# Editing a nanobody against a bacterial antitoxin

The target is a bacterial antitoxin, possibly one domain of it: MLRREYKLFKSVENRNALTVLYNREDYKIITTFMITEVTDFYLDVREALESVISGSMEEYAFDGNLLGIEIGKEITEVYFQFEEEILGGPCFIPTNELYKLVLEWKEMEDKMHRGEDIFPVILED

The starting nanobody, numbered sequentially along its chain: QVQLVESGGGLVQAGGSLRLSCAASGFTDNDLLMAWFRRAPGKEREFVAYITIRGGTTEYTDSVKGRFTISRDHAKNTVSLQMNSLRPEDTAVYYCAKVFSEYGAILIYWGQGTRVTVSA

Predicted starting complex, target first:
Amino acid sequence: MLRREYKLFKSVENRNALTVLYNREDYKIITTFMITEVTDFYLDVREALESVISGSMEEYAFDGNLLGIEIGKEITEVYFQFEEEILGGPCFIPTNELYKLVLEWKEMEDKMHRGEDIFPVILED
Amino acid sequence: QVQLVESGGGLVQAGGSLRLSCAASGFTDNDLLMAWFRRAPGKEREFVAYITIRGGTTEYTDSVKGRFTISRDHAKNTVSLQMNSLRPEDTAVYYCAKVFSEYGAILIYWGQGTRVTVSA
């Protein structure tokens, strides 16, 4: 059972930004992935996950400036590209779970942008 | 509020030296390390060096070991990159970065960058 708490914080530019707190310490890098990659590149991330889940691709891998991911049919690895000993990771997350979390993140981000007064939001399966 | 201000970039001949500086507005217990990254024309941003906030542990990418030194002045909240024996391939925009743990994540805040050009 994964508990997810979506909350707002003020960015350094004093704008509302979204974070999610999981009840798993090893998911801290997943929060980082949502904030840094999914926020900016949602469609690319969604399509990559869908291509592997659908079987159009056997796997998908890329490295960004900070994080890398390797999407497998059942398991996706998320990792920092440098200094994992200090920064943490890697995280191995079920690919279908990551996909659902990416979709959920986008939904919550859209609600924040529409100005909905719902935060914090706590979800559990 | 976190602000990072880089300085010290410029034009230098191969074999020369430059010292880059990065002023931060302050550090908290959530801060993990300060780092320098660089982006050469037509290439992706790459790690150059870091120094940890606790303990002052340093690490460098292989291509700069023995030539570059990262250091921190705790009293002035600055991080510096001393670059010696510069080569044309060191030409890049150099970015200061702060890595910290907050809001349930490991986050990076980037400076605006300072240009270094090393002429043959």

All structures and binding outcomes here are computed, not measured.

## 1. L33T and S101Q

Binder L33 in CDR1 grazes target I86 and L87, while S101 in CDR3 hydrogen-bonds to target K28. In the L33T/S101Q variant, predicted recognition of the target is poorer. T33 brushes only I86, Q101 keeps the hydrogen bond, and binder V2 meets target V12. These small changes do not explain the loss, and neither edit is kept.

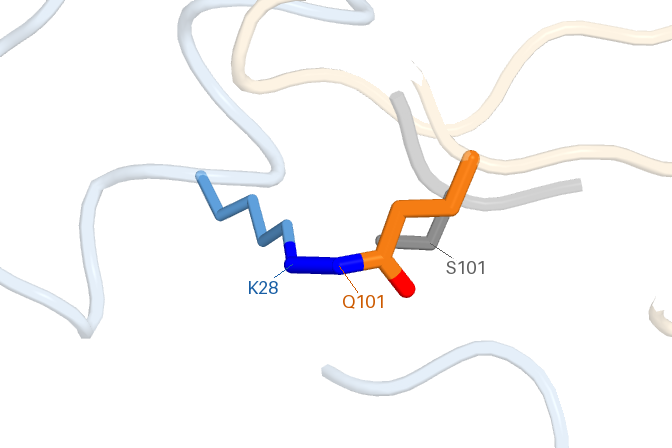
S101Q beside target K28, with the old side chain gray, the new one orange and target residues blue. In every panel, a dashed line is a polar contact in that particular model; some don't hold up in repeat predictions, and the text doesn't count them.

## 2. G104D and L107R

In CDR3, G104 lightly contacts target L21, K28 and T31, and L107 rests against target I35. As a result of G104D and L107R, predicted affinity holds. D104 forms a salt bridge with K28 and R107 adds target F9, but binder S101 and Y103 lose their hydrogen bonds to the target. Gains and losses may cancel. The parent sequence stays.

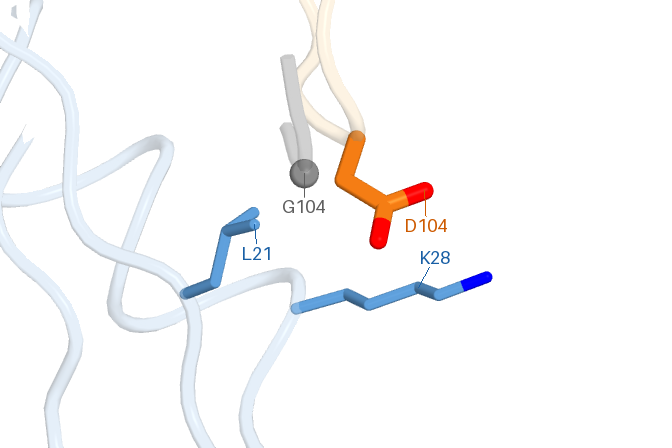
G104D with target L21 and K28.

## 3. G104D

G104D alone replaces the glycine lying near target L21, K28 and T31. This variant's modelled grip is tighter than before. The aspartate contacts L21 and pairs its negative charge with K28, apparently outweighing the same lost hydrogen bonds. Comparison with variant 2 suggests that L107R offsets this benefit. G104D enters the parent sequence.

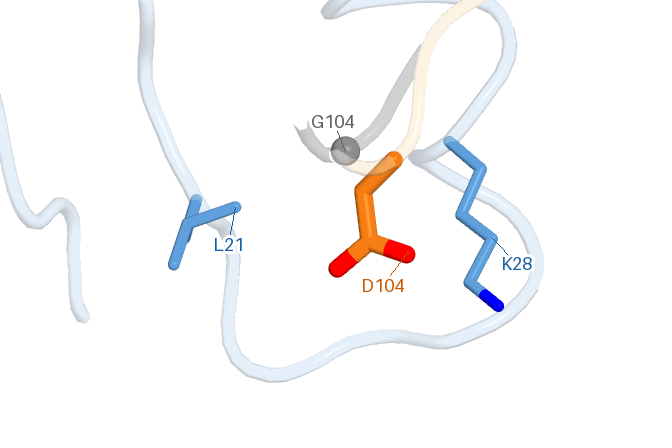
G104D beside target L21 and K28.

## 4. I106V

I106V shortens a CDR3 residue that touches target F80 and makes a backbone hydrogen bond to target T32. Predicted recognition is intact. Valine keeps both interactions, so the extra carbon seems dispensable, although binder L33 loses contact with target E83. The edit is not retained.

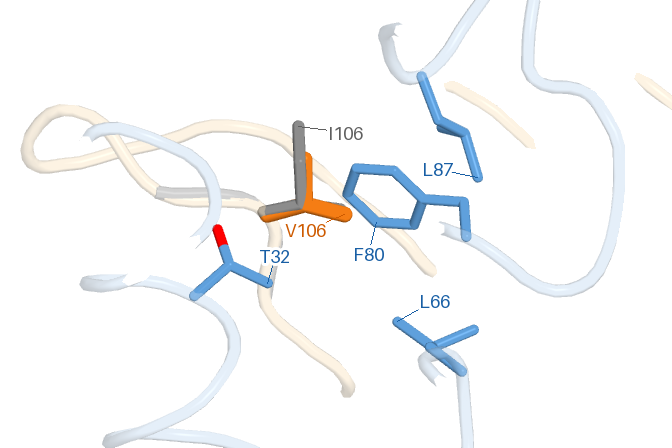
I106V among target T32, L66, F80 and L87.

## 5. D104L and I106R

Binder D104 contacts target L21 and K28, while binder I106 engages target T32 and F80. As a result of D104L and I106R, computed affinity decreases sharply, and the binder cannot be placed reliably. Leucine cannot make the salt bridge, and arginine brings charge to a hydrophobic patch, so either could be responsible. Both are discarded.

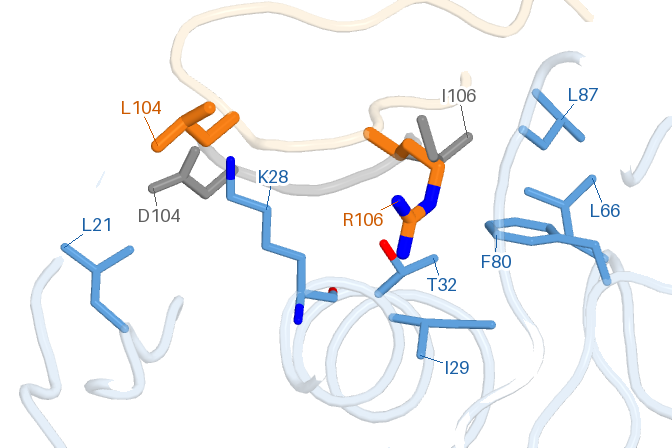
D104L and I106R laid onto the parent's pose, with target L21, K28, T32 and F80.

## 6. I108L

I108L moves the branch point of a CDR3 side chain resting on target L66. The variant's predicted grip is no tighter or looser than before. Leucine also reaches L66, suggesting that either hydrophobic shape serves. The parent sequence keeps I108.

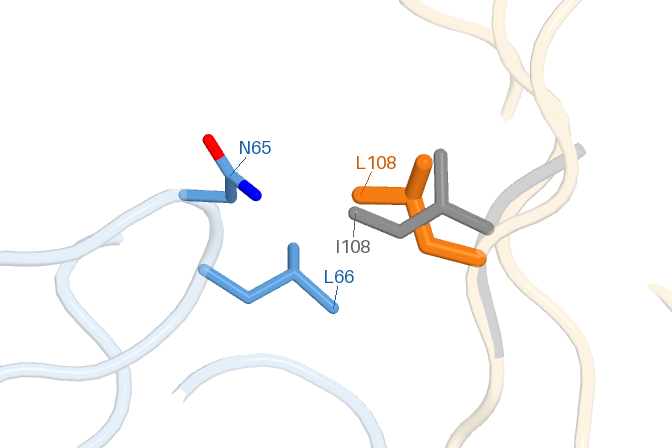
I108L near target N65 and L66.

## 7. G55S

G55 in CDR2 has no consistent contact with the target. In the G55S variant, modelled recognition is intact. Serine finds no partner either, which probably explains the tolerance. The edit is left behind.

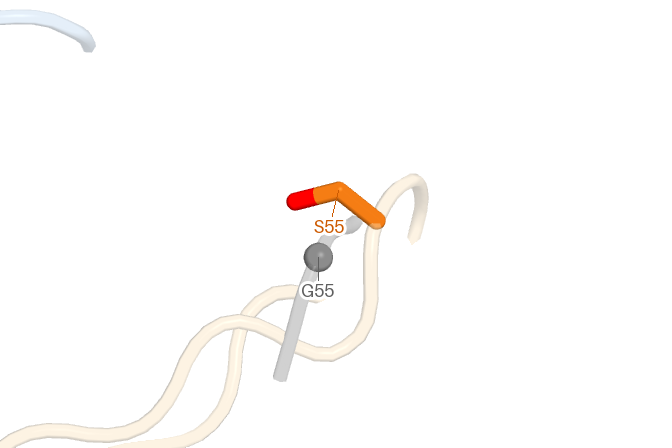
G55S, with no target residue close enough to draw.

## 8. A105N

A105 in CDR3 sits against target T32. As a result of A105N, predicted affinity decreases. Asparagine touches target T31 instead, and neighboring binder D104 loses target L21. The larger, polar side chain may crowd this stretch of the loop, so alanine stays.

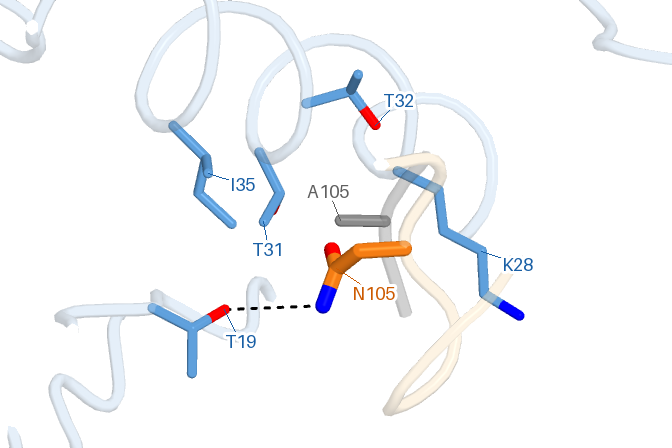
A105N with target T19, K28, T31, T32 and I35.

## 9. V99I and Y103E

In CDR3, V99 touches target L66 and Y103 touches target F9. The V99I/Y103E variant's predicted grip is tighter than before. The longer I99 spans target L66 and F82, while E103 keeps F9 and forms a salt bridge with target K7. Fuller hydrophobic packing and charge pairing may both contribute. Both edits join the parent sequence.

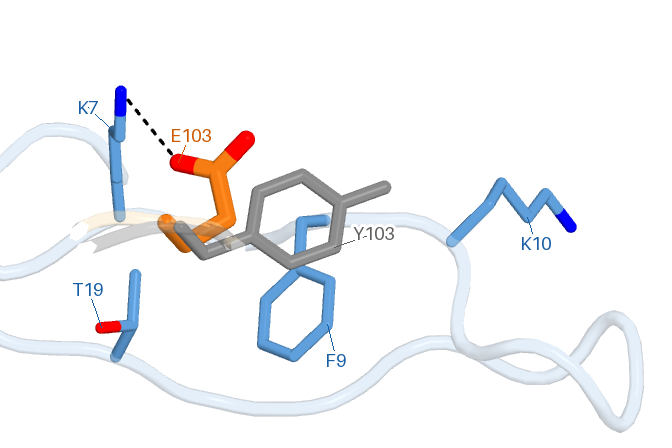
Y103E with target K7, F9, K10 and T19.

## 10. Y50K and I99Y

Y50 in CDR2 lies against target F82 and E83, hydrogen-bonding to the latter, and binder I99 contacts target L66 and F82. In the Y50K/I99Y variant, predicted recognition is far poorer. Yet both positions keep their partners, K50 makes a salt bridge with E83, and Y99 bonds to the backbone of target N65. The contacts do not explain the drop, though buried charge or crowding might. Neither edit is kept.

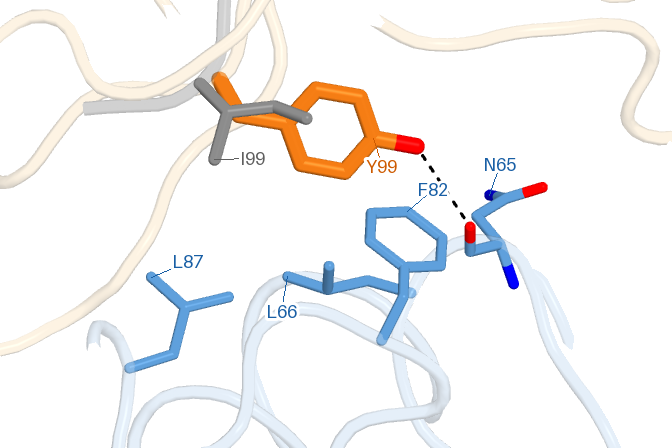
I99Y among target N65, L66, F82 and L87.

## 11. I106V and L107Q

Binder I106 now touches target L66, F80 and L87 besides bonding to T32, and binder L107 meets target F9 and I35. With I106V and L107Q, expected affinity holds. Valine gives up L66, while glutamine keeps both partners, perhaps packing through its methylene groups. The parent sequence is unchanged.

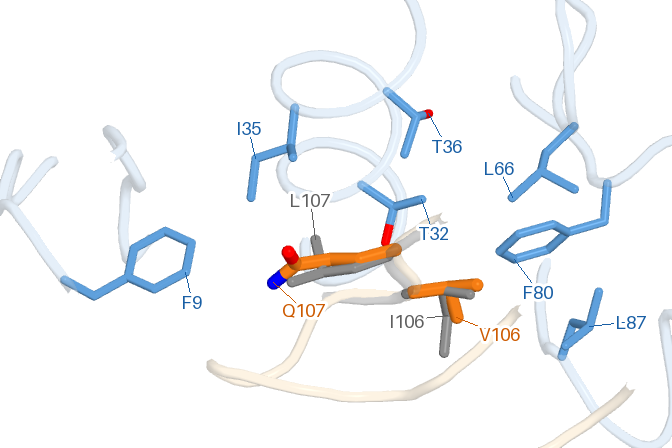
I106V and L107Q with target F9, T32, I35, L66 and F80.

## 12. I99S

I99S puts a small polar residue where binder isoleucine meets target L66 and F82. The variant's modelled grip is much looser than before, and no dependable bound arrangement emerges. As a single edit, it suggests that hydrophobic bulk here helps anchor the binder. I99 stays.

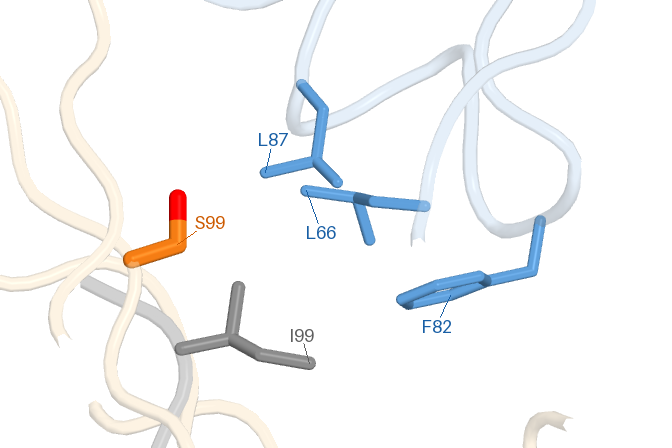
I99S with target L66, F82 and L87.

## 13. E102Y and L107Q

In CDR3, E102 touches target F9, and L107 touches target F9 and I35. In the E102Y/L107Q variant, predicted recognition is better. Y102 spreads across target F9, S11 and V12 and hydrogen-bonds to the K10 backbone, while Q107 keeps leucine's partners. Binder E103 loses its salt bridge with target K7. A broad ring with a hydroxyl plausibly suits this target strand, although E102Y is not tested alone. Both edits are carried forward.

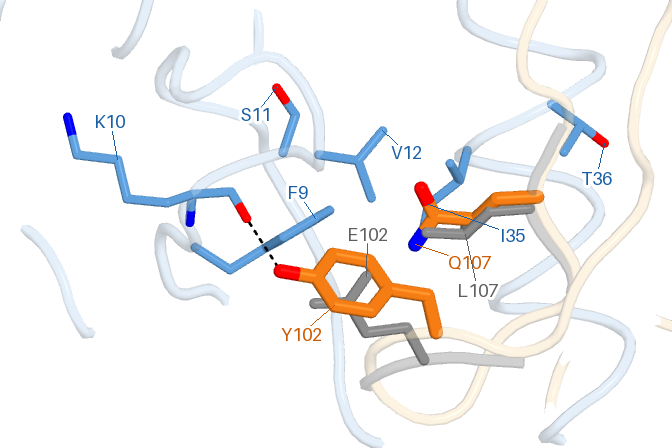
E102Y and L107Q with target F9, K10, S11, V12 and I35.

## 14. R54K

R54 in CDR2 makes no lasting contact with the target. As a result of R54K, computed affinity holds. Lysine preserves the charge and likewise lacks a partner, so the interface probably feels little difference. The parent sequence retains R54.

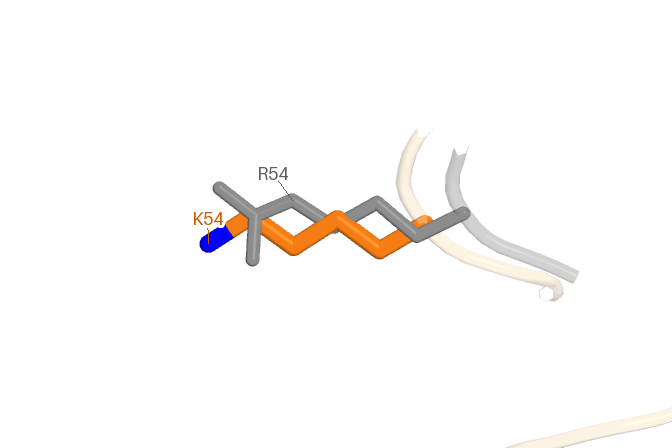
R54K, with no target residue near enough to show.

## 15. Y102E and Q107Y

Binder Y102 lies along target F9 through V12, and binder Q107 meets target F9 and I35. The Y102E/Q107Y variant's predicted grip is far looser. E102 has no stable partner, Y107 adds a hydrogen bond to target T19, and the binder shifts. Although the salt bridge to target K7 returns, contacts with target V12, F82 and I86 are lost. Removing one ring, accommodating the other, or both may be costly. Neither edit is kept.

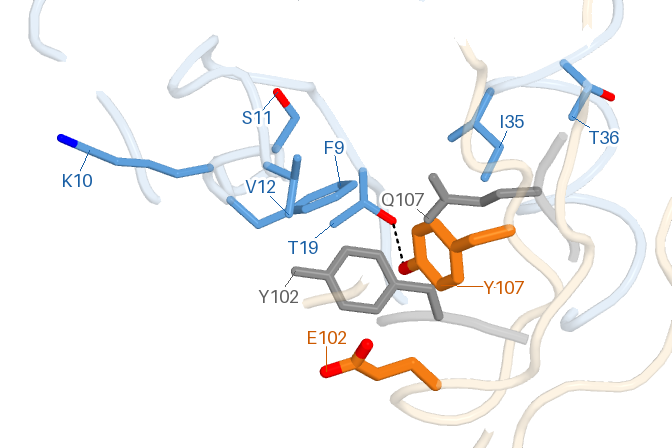
Y102E and Q107Y with target F9, K10, V12, T19 and I35.

## 16. L32I and Y50F

L32 in CDR1 touches target I86 and L87, while binder Y50 contacts target F82 and bonds to E83. In the L32I/Y50F variant, modelled recognition is poorer. Phenylalanine keeps the packing but lacks the hydrogen-bonding hydroxyl. I32 loses I86, and binder T52 loses target E83 and I86. Any of these losses could matter, and the parent sequence stays.

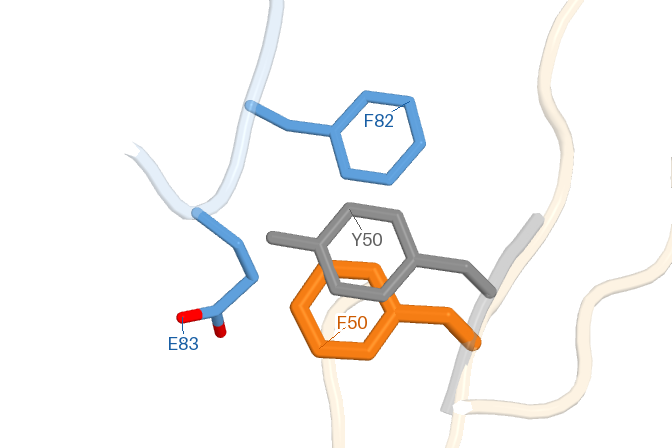
Y50F beside target F82 and E83.

## 17. I53Y and I106V

I53 in CDR2 has no regular target partner, while binder I106 engages target T32, F80 and L87. As a result of I53Y and I106V, predicted affinity increases. Y53 remains unpartnered, V106 keeps T32 and F80, and binder Y109 gains a hydrogen bond to target E13. Since I106V is neutral in earlier backgrounds, an indirect effect involving Y53 is plausible, but the contacts leave the cause open. Both edits are kept.

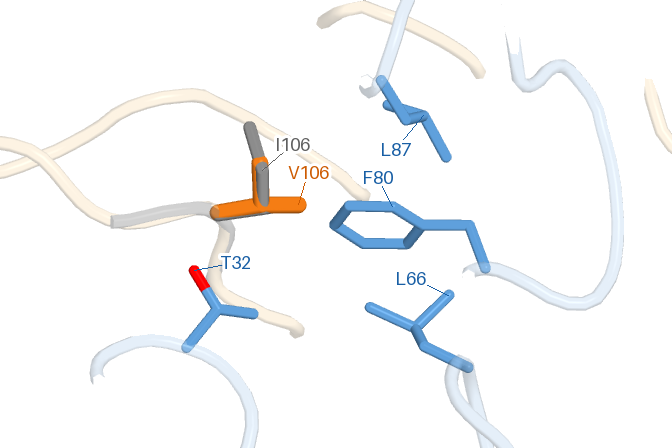
I106V with target T32, L66, F80 and L87.

## What the predictions favor

The best design carries I53Y, V99I, E102Y, Y103E, G104D, I106V and L107Q. Its interface is confidently modelled, and its predicted binding is far better than the starting nanobody's.

Final sequence: QVQLVESGGGLVQAGGSLRLSCAASGFTDNDLLMAWFRRAPGKEREFVAYITYRGGTTEYTDSVKGRFTISRDHAKNTVSLQMNSLRPEDTAVYYCAKIFSYEDAVQIYWGQGTRVTVSA

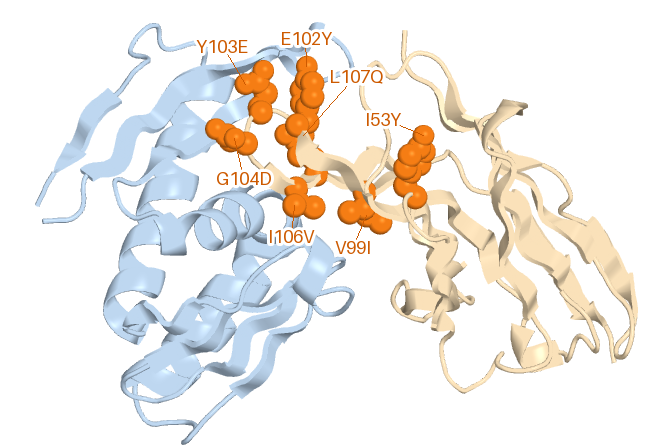
The final complex, with the target pale blue, the binder pale orange and changed side chains as orange spheres.

The predictions favor an interface carried mainly by CDR3. Branched hydrophobic residues suit binder positions 99 and 108 against target L66, and 106 against target F80. Tyrosine at binder 102 covers target F9 through V12, while 107 accepts leucine or glutamine. Aspartate is favored over glycine at 104, although its salt bridge to target K28 is not among the final contacts. Outside CDR3, binder L32, Y50 and T52 engage target F82, E83, I86 and L87, with Y50 supplying both a ring and a hydrogen bond.

The clearest choices to avoid are serine at binder 99 and asparagine at 105. Paired edits also caution, less specifically, against replacing Y50 or Y102, or placing arginine at 106 or tyrosine at 99 or 107.